The surface that this antibody Fv covers on its target, a DUF1033 family protein from Carnobacteriaceae, is a patchwork of strands, loops and short stretches of helix, rich in acidic and aromatic side chains. Every structure and outcome here is a model's prediction, plausible but untested by experiment.

Target sequence: MYQIFFTEGEYEPWWFFEDWQSLIIKKIDYPDLNDAKIAYREFTQELANQYPYQKEKEPYLAAYWCEEEMVYCESCEDDIQLFHGVMLLKDEKVLE

Starting design: VH: EVQLVESGGGLVQPGGSLRLSCAASGFTFSYYWMNWVRQAPGKGLEWVGEIKNKKNGGTTHYAESVKGRFTISRDDSKNSLYLQMNSLKTEDTAVYYCARSRSPGGGSRSGYYGFDPWGQGTTVTVSS VL: DIVMTQTPLSLSVTPGQPASISCKSSQSMLHLKAPIYFNWVLQKPGQSPQRLIYEISDRDSGVPDRFSGSGSGTDFTLKISRVEAEDVGVYYCMQSFNGATFGQGTKLEIK

Backbone model:
């Protein structure tokens, strides 16, 4: 089963910290990989239109942000960037 | 463009004192944390200490090998970082580099969480 | 304290051949939520250190794409896909999360 996950958090989605699932704000299931790829491209294109900054990691991992969205990080003793993440995964794992 | 230039190195006897300076240009110095790193002849890199920007308290943190003998300070009006070295030992002989780290909050974290840039270094020799 | 341990400490490579340098941290950077503080630094002969790779895998400006960084947790790797003469120098891994600590350095030489 392929999924597109949308995340919001203080790190880009591709770090997969132990609690990464707690950052998921939306999940969409796709039985077919080609349908998932088309959807991923459409979702990331929409976020690229909304946010001035973006970074992608292969395969199908993306982050979007703007400078105005910040969160305070107590362990950092600083404000840090809030990231909007999009990932296309297979059974919650990065595609091969 | 973005530059760090160290000065104040020289020859000093054990037990002596020396003050190093690091002049910064090409960026807003007061926004950044600053570091001193040293390298003994033929050896690897050793972190000496850091000083936070004023927004984060302006506090200092030192490597155990220099704690109590070295003091880091900064003057944001002069874009300058300082290292006061007291009770110098022969093992303090090294090239001393300053390096910029950490940007202030509200900015991109990309590119600022490591040490960049580094200065060209100034040599301290402690011998009788 | 976070101790950084590099292997090998010396590496001699024929031009055009790959090279790989390992770095192990004494504490998990993922557990600390601090992977952004892991860096690779290069010191070329007679020069000051310069940042090469930041945030584990991101190349600094002007760094050729034959350099790649990877890793997670405690184990990190710097790879050079095809070593060139200009790659000579000492490579250090480092963390800057809690103070800063460096690996011992890996001296890369051309055979």
């Amino acid at each position: 089963m392929y999924q597109i996950f949308f995340t919001e958090g203080e790190y880009e989605p591709w770090w997969f910290f132990e609690d990464w699932q707690s950052l998921i704000i939306k999940k969409i299931d796709y039985p077919d990989l080609n349908d998932a790829k088309i959807a991923y491209r459409e979702f990331t294109q929409e976020l690229a239109n909304q946010y001035p900054y973006q970074k992608e990691k292969e395969p199908y991992l993306a982050a979007y942000w703007c400078e105005e969205e910040m969160v305070y990080c107590e362990s950092c003793e600083d404000d840090i960037q809030l990231f909007h993440g999009v990932m296309l995964l297979k059974d919650e794992k990065v595609l091969e | 463009e973005v530059q760090l230039v160290e000065s104040g190195g020289g020859l000093v006897q054990p037990g002596g004192s020396l003050r190093l300076s690091c002049a910064a240009s090409g960026f807003t110095f007061s926004y950044y944390w600053m570091n001193w790193v040293r390298q003994a002849p033929g050896k690897g890199l050793e972190w000496v200490g850091e000083i936070k920007n004023k927004k984060n308290g302006g506090t200092t943190h030192y490597a155990e090998s220099v704690k109590g003998r070295f003091t880091i300070s900064r003057d944001d009006s002069k874009n300058s970082l300082y290292l006061q070295m007291n009770s110098l030992k022969t093992e303090d002989t090294a090239v001393y580099y300053c390096a910029r780290s950490r940007s202030p909050g509200g900015g991109s974290r990309s590119g600022y969480y490591g040490f960049d840039p580094w200065g060209q270094g100034t040599t301290v020799t402690v011998s009788s | 304290d976070i101790v950084m341990t590099q292997t090998p400490l010396s590496l001699s490579v024929t031009p055009g051949q790959p090279a790989s340098i390992s770095c192990k941290s004494s504490q998990s950077m993922l557990h600390l939520k601090a992977p952004i503080y892991f860096n690779w630094v290069l010191q070329k002969p007679g020069q000051s250190p310069q940042r090469l790779i930041y945030e584990i895998s991101d190349r600094d400006s002007g760094v050729p794409d034959r350099f790649s960084g990877s890793g997670s947790g405690t184990d990190f790797t710097l790879k050079i896909s095809r070593v060139e003469a200009e790659d000579v120098g000492v490579y250090y891994c480092m963390q800057s999360f809690n103070g800063a600590t460096f690996g011992q350095g890996t001296k890369l030489e051309i055979k």

Residues are numbered sequentially along each chain, not by an antibody scheme. Each candidate makes one replacement in the reference, the best design so far.

## Candidate 1: light-chain 35

Q: The starting design has no reliable pose, so its contacts are unknown. What does light-chain Pro35Leu do in CDR-L1?

A: Predicted binding is about the same, and proline stays. The pose remains uncertain, leaving no contacts to interpret.

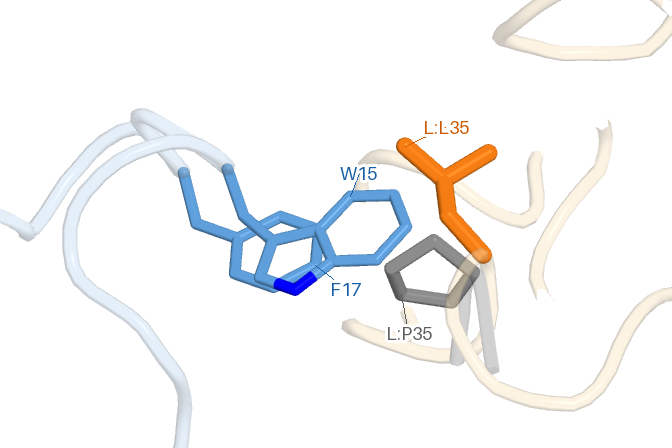
Light-chain Pro35Leu, with the old side chain gray, the new one orange, and target Trp15 and Phe17 blue. Throughout, dashed lines are the polar contacts of just the one model drawn; some don't hold up in repeat predictions, and the text doesn't count them.

## Candidate 2: light-chain 36

Q: The neighbouring isoleucine has no known partners either. How does light-chain Ile36Leu fare?

A: It is a poorer predicted binder and is dropped. With neither design reliably placed, contacts cannot tell us why.

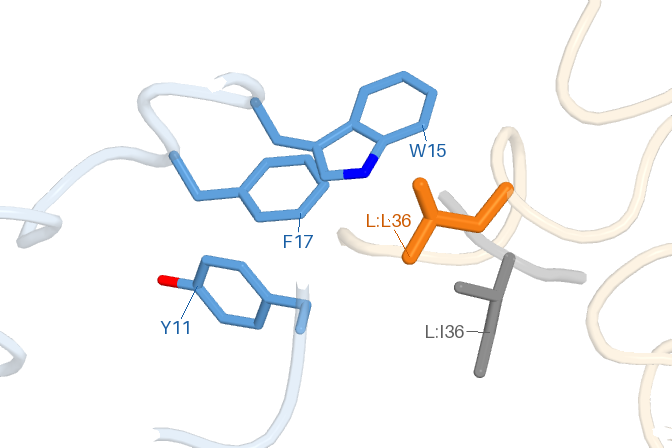
Light-chain Ile36Leu beside target Tyr11, Trp15 and Phe17.

## Candidate 3: heavy-chain 53

Q: Still without a settled pose, what happens when heavy-chain Asn53Arg adds a positive charge to CDR-H2?

A: The result is a far better predicted binder, which becomes the reference. A defined pose appears, with the arginine forming salt bridges to target Asp78 and Asp79. Its long reach and broad charged tip probably anchor the loop on this acidic pair.

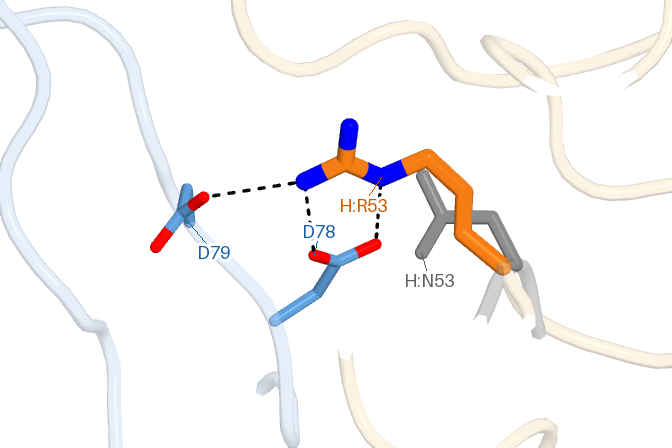
Heavy-chain Asn53Arg at target Asp78 and Asp79, with the old binder laid onto the new pose.

## Candidate 4: light-chain 33

Q: In CDR-L1, light-chain Lys33 lies against target Tyr11 and Phe17 and forms a salt bridge with Asp19. What follows from Lys33Asn?

A: This is a poorer predicted binder, so lysine stays. Asparagine keeps both aromatic contacts but loses the salt bridge, the likely cost. Heavy-chain Thr59 also leaves target Glu77.

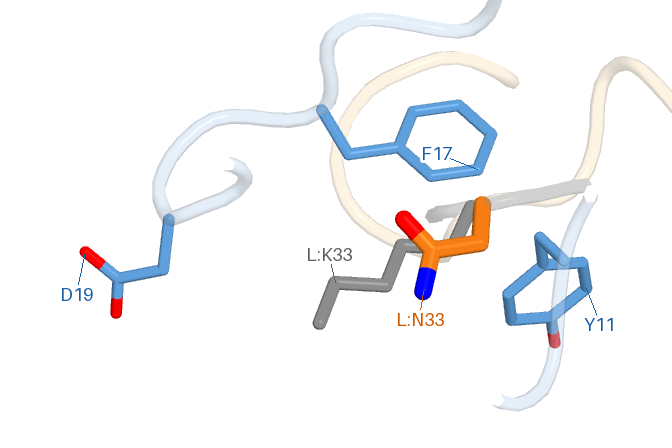
Light-chain Lys33Asn with target Tyr11, Phe17 and Asp19.

## Candidate 5: heavy-chain 112

Q: Heavy-chain Tyr112, in CDR-H3, rests on target Ile80 and hydrogen-bonds to the backbone of Gln81. What does Tyr112Thr do?

A: Predicted binding hardly moves, and the reference stands. Threonine makes no lasting contact, which suggests that the tyrosine's contacts contribute little.

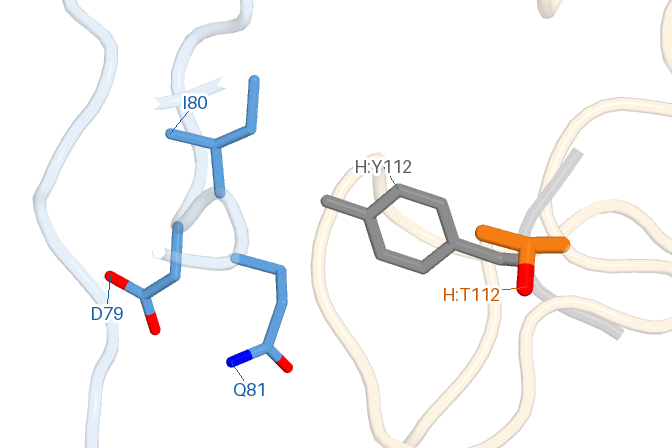
Heavy-chain Tyr112Thr near target Asp79, Ile80 and Gln81.

## Candidate 6: light-chain 33

Q: What if light-chain Lys33Asp reverses the charge of the lysine that meets target Tyr11, Phe17 and Asp19?

A: We get a poorer predicted binder and keep lysine. Aspartate holds no steady contact, plausibly because it is short and repelled by target Asp19. Heavy-chain Thr59 loses target Glu77, and heavy-chain Gly107 loses its backbone hydrogen bond to target Trp65.

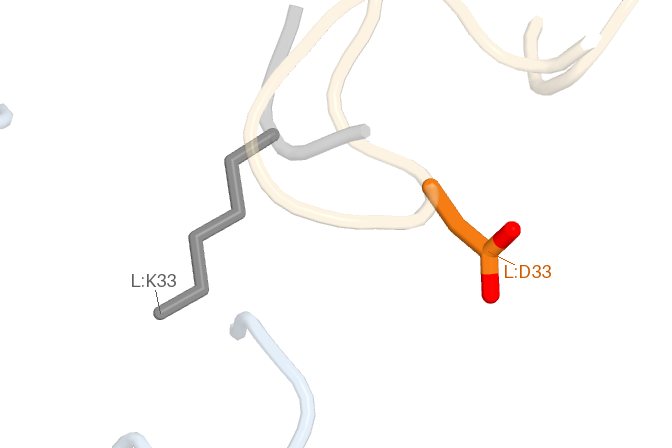
Light-chain Lys33Asp, with the old binder laid onto the new pose and no target residue close enough to draw.

## Candidate 7: heavy-chain 109

Q: Heavy-chain Arg109, in CDR-H3, forms a salt bridge with target Glu12 and leans on Trp65 and Phe83. How does Arg109Lys compare?

A: The two are comparable predicted binders, and arginine remains. Lysine keeps the same contacts, so either long cation seems to serve. A new backbone hydrogen bond from heavy-chain Gly106 to target Gln81 brings no evident benefit.

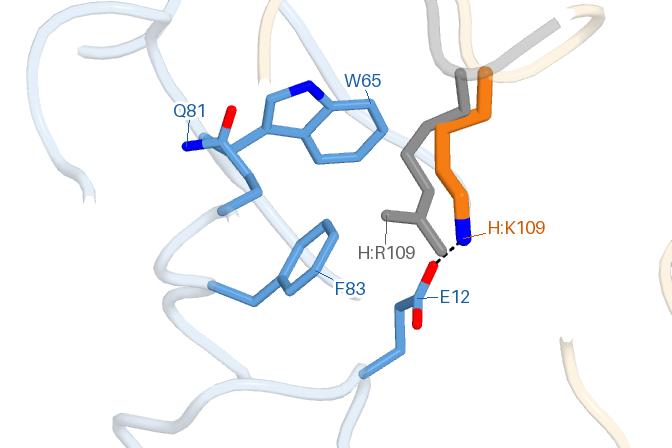
Heavy-chain Arg109Lys among target Glu12, Trp65, Gln81 and Phe83.

## Candidate 8: heavy-chain 104

Q: In the same loop, heavy-chain Pro104 sits against target Asp79. What comes of Pro104Ala?

A: It is neither a better nor a poorer predicted binder, so the reference holds. Alanine only grazes target Met70 and Ile80, implying that the proline ring is dispensable here.

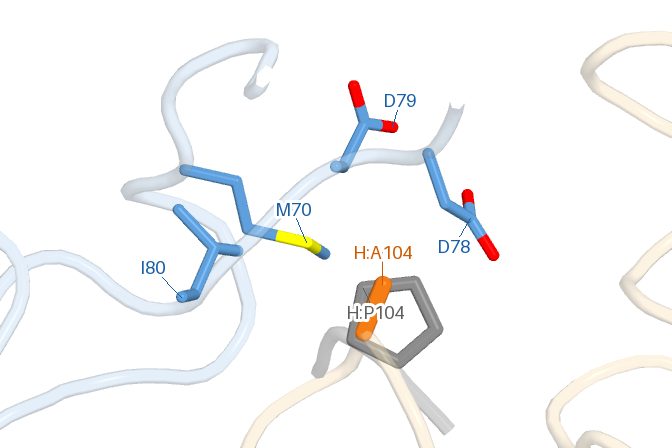
Heavy-chain Pro104Ala with target Met70, Asp78, Asp79 and Ile80.

## Candidate 9: light-chain 35

Q: With heavy-chain Arg53 in place, light-chain Pro35 touches target Trp15 and Phe17. What does Pro35Leu do in this setting?

A: It gives a better predicted binder and is carried forward. Leucine meets the same rings, while hydrogen bonds appear from light-chain His31 to target Glu18 and from the heavy-chain Gly106 backbone to target Gln81. Leucine may fit the rings better or let the loop adjust. Since it made no difference in candidate 1, its value seems to depend on an established pose.

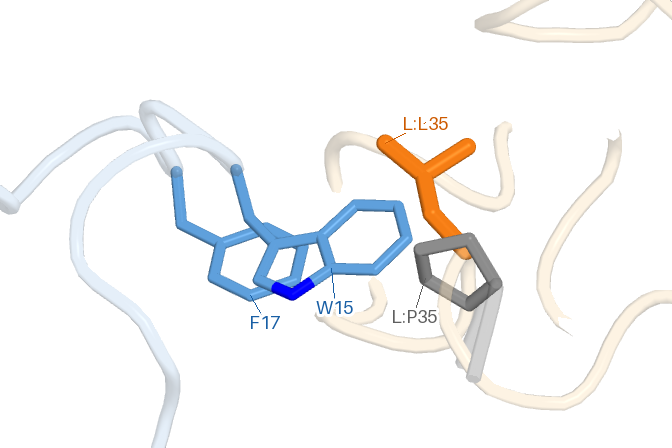
Light-chain Pro35Leu against target Trp15 and Phe17.

## Candidate 10: heavy-chain 53

Q: Heavy-chain Arg53 pairs with target Asp78 and Asp79. Where does Arg53His lead?

A: It leads to a poorer predicted binder, and arginine is retained. Histidine, shorter and mostly neutral, offers a hydrogen bond to Asp78 in place of the salt bridges. Heavy-chain Asn56 gains a bond to the backbone of target Glu77, but heavy-chain Trp33, Lys52 and Thr59 lose contacts, suggesting that arginine also steadies its neighbours.

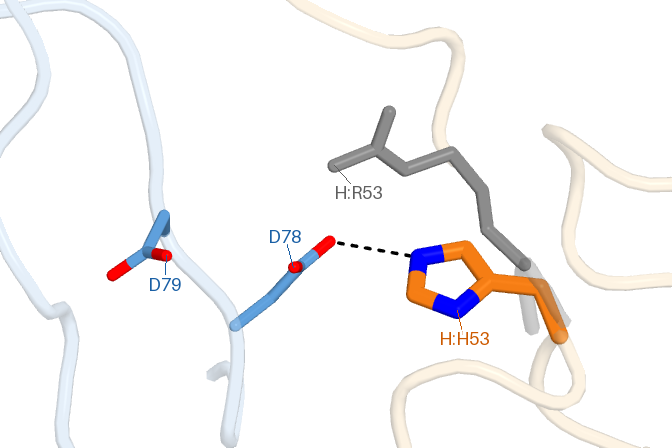
Heavy-chain Arg53His facing target Asp78 and Asp79.

## Candidate 11: heavy-chain 56

Q: Heavy-chain Asn56, in CDR-H2, touches and hydrogen-bonds to target Asp78. What is the effect of Asn56Tyr?

A: A better predicted binder emerges and takes over as the reference. Tyrosine spreads across target Tyr72, Asp78 and Asp79 and hydrogen-bonds to Asp79, so broader packing with a polar tip probably explains the gain. Elsewhere, heavy-chain Arg102 bonds to the backbone of target Asp79, and light-chain Ile36 leaves target Tyr11.

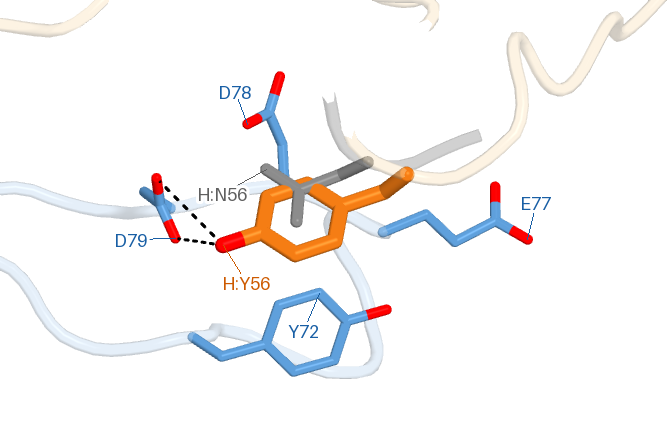
Heavy-chain Asn56Tyr with target Tyr72, Glu77, Asp78 and Asp79.

## Candidate 12: light-chain 36

Q: Light-chain Ile36 now rests on target Trp15. How does Ile36Pro fare?

A: This candidate is a better predicted binder and the new reference. Proline reaches both Trp15 and Phe17. Its rigid ring may shape CDR-L1 as isoleucine and leucine cannot, although leucine was tried only without a settled pose. Heavy-chain Pro104 gains contact with target Asp78, while heavy-chain Arg102 loses its recent hydrogen bond.

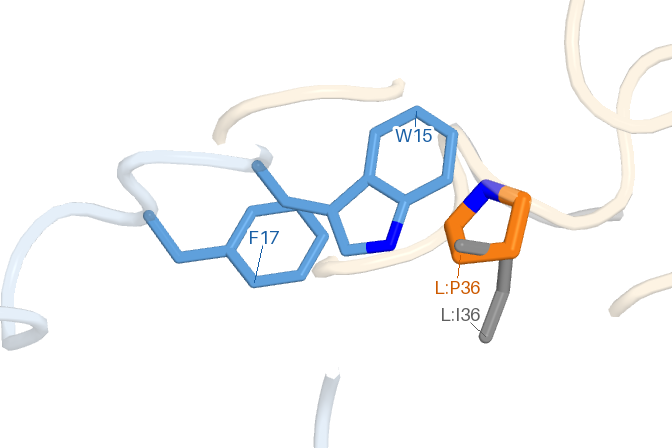
Light-chain Ile36Pro beside target Trp15 and Phe17.

## Candidate 13: heavy-chain 56

Q: Heavy-chain Tyr56 covers target Tyr72, Asp78 and Asp79, hydrogen-bonding to Asp79. What happens with Tyr56Gln?

A: It is a far poorer predicted binder, so tyrosine stays. Glutamine finds no stable partner and the pose shifts. Heavy-chain Trp33 and Lys52 lose their holds on target Asp78 and Cys76, and new contacts by heavy-chain Pro104 and Tyr112 do not compensate. With both amides trailing tyrosine, the ring probably matters more than hydrogen bonding alone.

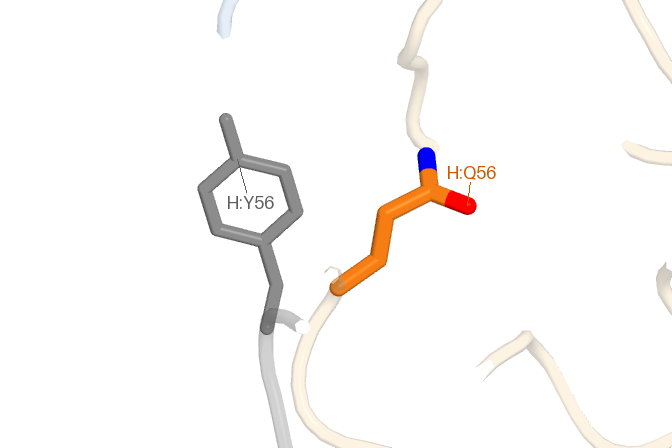
Heavy-chain Tyr56Gln, with the old binder laid onto the new pose and no target residue near enough to show.

## Candidate 14: heavy-chain 109

Q: In this reference, heavy-chain Arg109 lies on target Trp65 and Phe83 without a salt bridge. What does Arg109Tyr change?

A: Predicted binding stays level, and arginine is kept. Tyrosine meets the same rings, though heavy-chain Pro104 loses target Asp78. Since arginine, lysine and tyrosine all serve, charge appears unnecessary here.

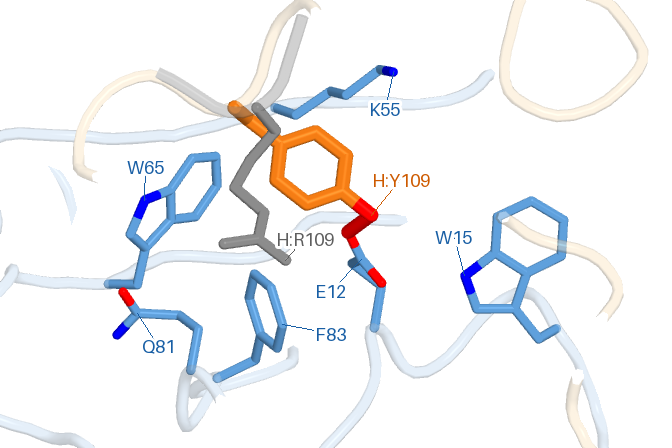
Heavy-chain Arg109Tyr among target Glu12, Trp15, Lys55, Trp65, Gln81 and Phe83.

## Candidate 15: light-chain 33

Q: Light-chain Lys33 now touches target Phe17 and pairs with Asp19. How does the hydrophobic replacement Lys33Ile do?

A: It makes a poorer predicted binder and is set aside. Isoleucine contacts target Tyr11 and Phe17, light-chain Tyr37 gains a hydrogen bond to target Tyr11, and heavy-chain Pro104 loses target Asp78. Every replacement tried here forfeits the salt bridge, the likeliest common cause.

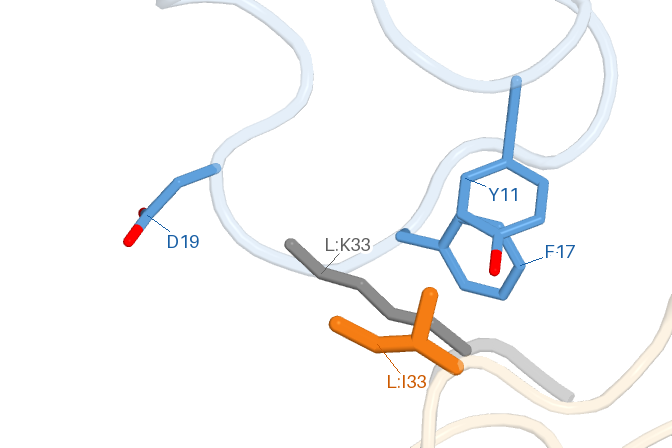
Light-chain Lys33Ile near target Tyr11, Phe17 and Asp19.

## Candidate 16: heavy-chain 53

Q: Heavy-chain Arg53 still bridges target Asp78 and Asp79. With the other adopted replacements present, what does restoring the original residue through Arg53Asn do?

A: The outcome is a far poorer predicted binder, and arginine remains. Asparagine makes no persistent contact, heavy-chain Trp33 loses target Asp78, and heavy-chain Lys52 loses the backbone of target Cys76. The later gains apparently cannot substitute for this anchor.

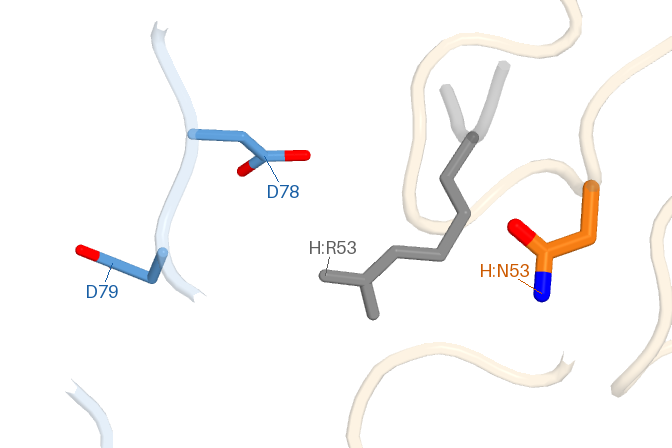
Heavy-chain Arg53Asn at target Asp78 and Asp79.

## Candidate 17: light-chain 54

Q: Light-chain Tyr54, a framework residue, just brushes target Lys55. What about Tyr54Val?

A: It is much the same as a predicted binder, leaving the reference unchanged. Valine has no steady contact, and there was probably little to lose.

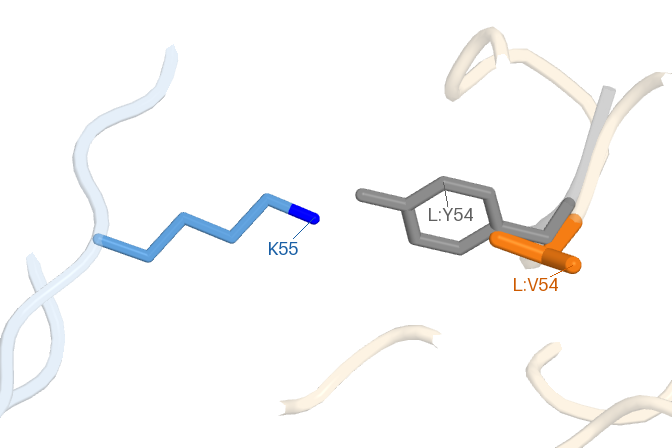
Light-chain Tyr54Val near target Lys55.

## What the target asks of a binder

The best design is candidate 12, a far better predicted binder than the start, with a confidently modelled interface. It carries heavy-chain Asn53Arg and Asn56Tyr and light-chain Pro35Leu and Ile36Pro.

Final design: VH: EVQLVESGGGLVQPGGSLRLSCAASGFTFSYYWMNWVRQAPGKGLEWVGEIKRKKYGGTTHYAESVKGRFTISRDDSKNSLYLQMNSLKTEDTAVYYCARSRSPGGGSRSGYYGFDPWGQGTTVTVSS VL: DIVMTQTPLSLSVTPGQPASISCKSSQSMLHLKALPYFNWVLQKPGQSPQRLIYEISDRDSGVPDRFSGSGSGTDFTLKISRVEAEDVGVYYCMQSFNGATFGQGTKLEIK

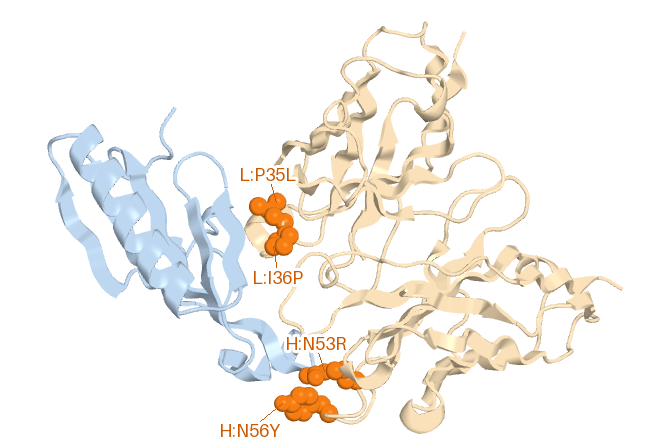
The final complex, with the target pale blue, the binder pale orange and side chains that differ from the start as orange spheres.

The predictions favor a firm hold on two patches. At the target's acidic run from Glu77 to Asp79, they favor arginine at heavy-chain 53 for its paired salt bridges and tyrosine at heavy-chain 56 for its broad packing. Heavy-chain Trp33, Lys52 and Lys55 also contact this run, though none was varied. At target Trp15 and Phe17, they favor nonpolar leucine and proline at light-chain 35 and 36, with light-chain Lys33 reaching target Asp19.

Heavy-chain 104, 109 and 112 and light-chain 54 tolerate the replacements tried. The changes to avoid, on these predictions, are shorter, uncharged residues at heavy-chain 53, an amide in place of the ring at heavy-chain 56, and loss of the positive charge at light-chain 33.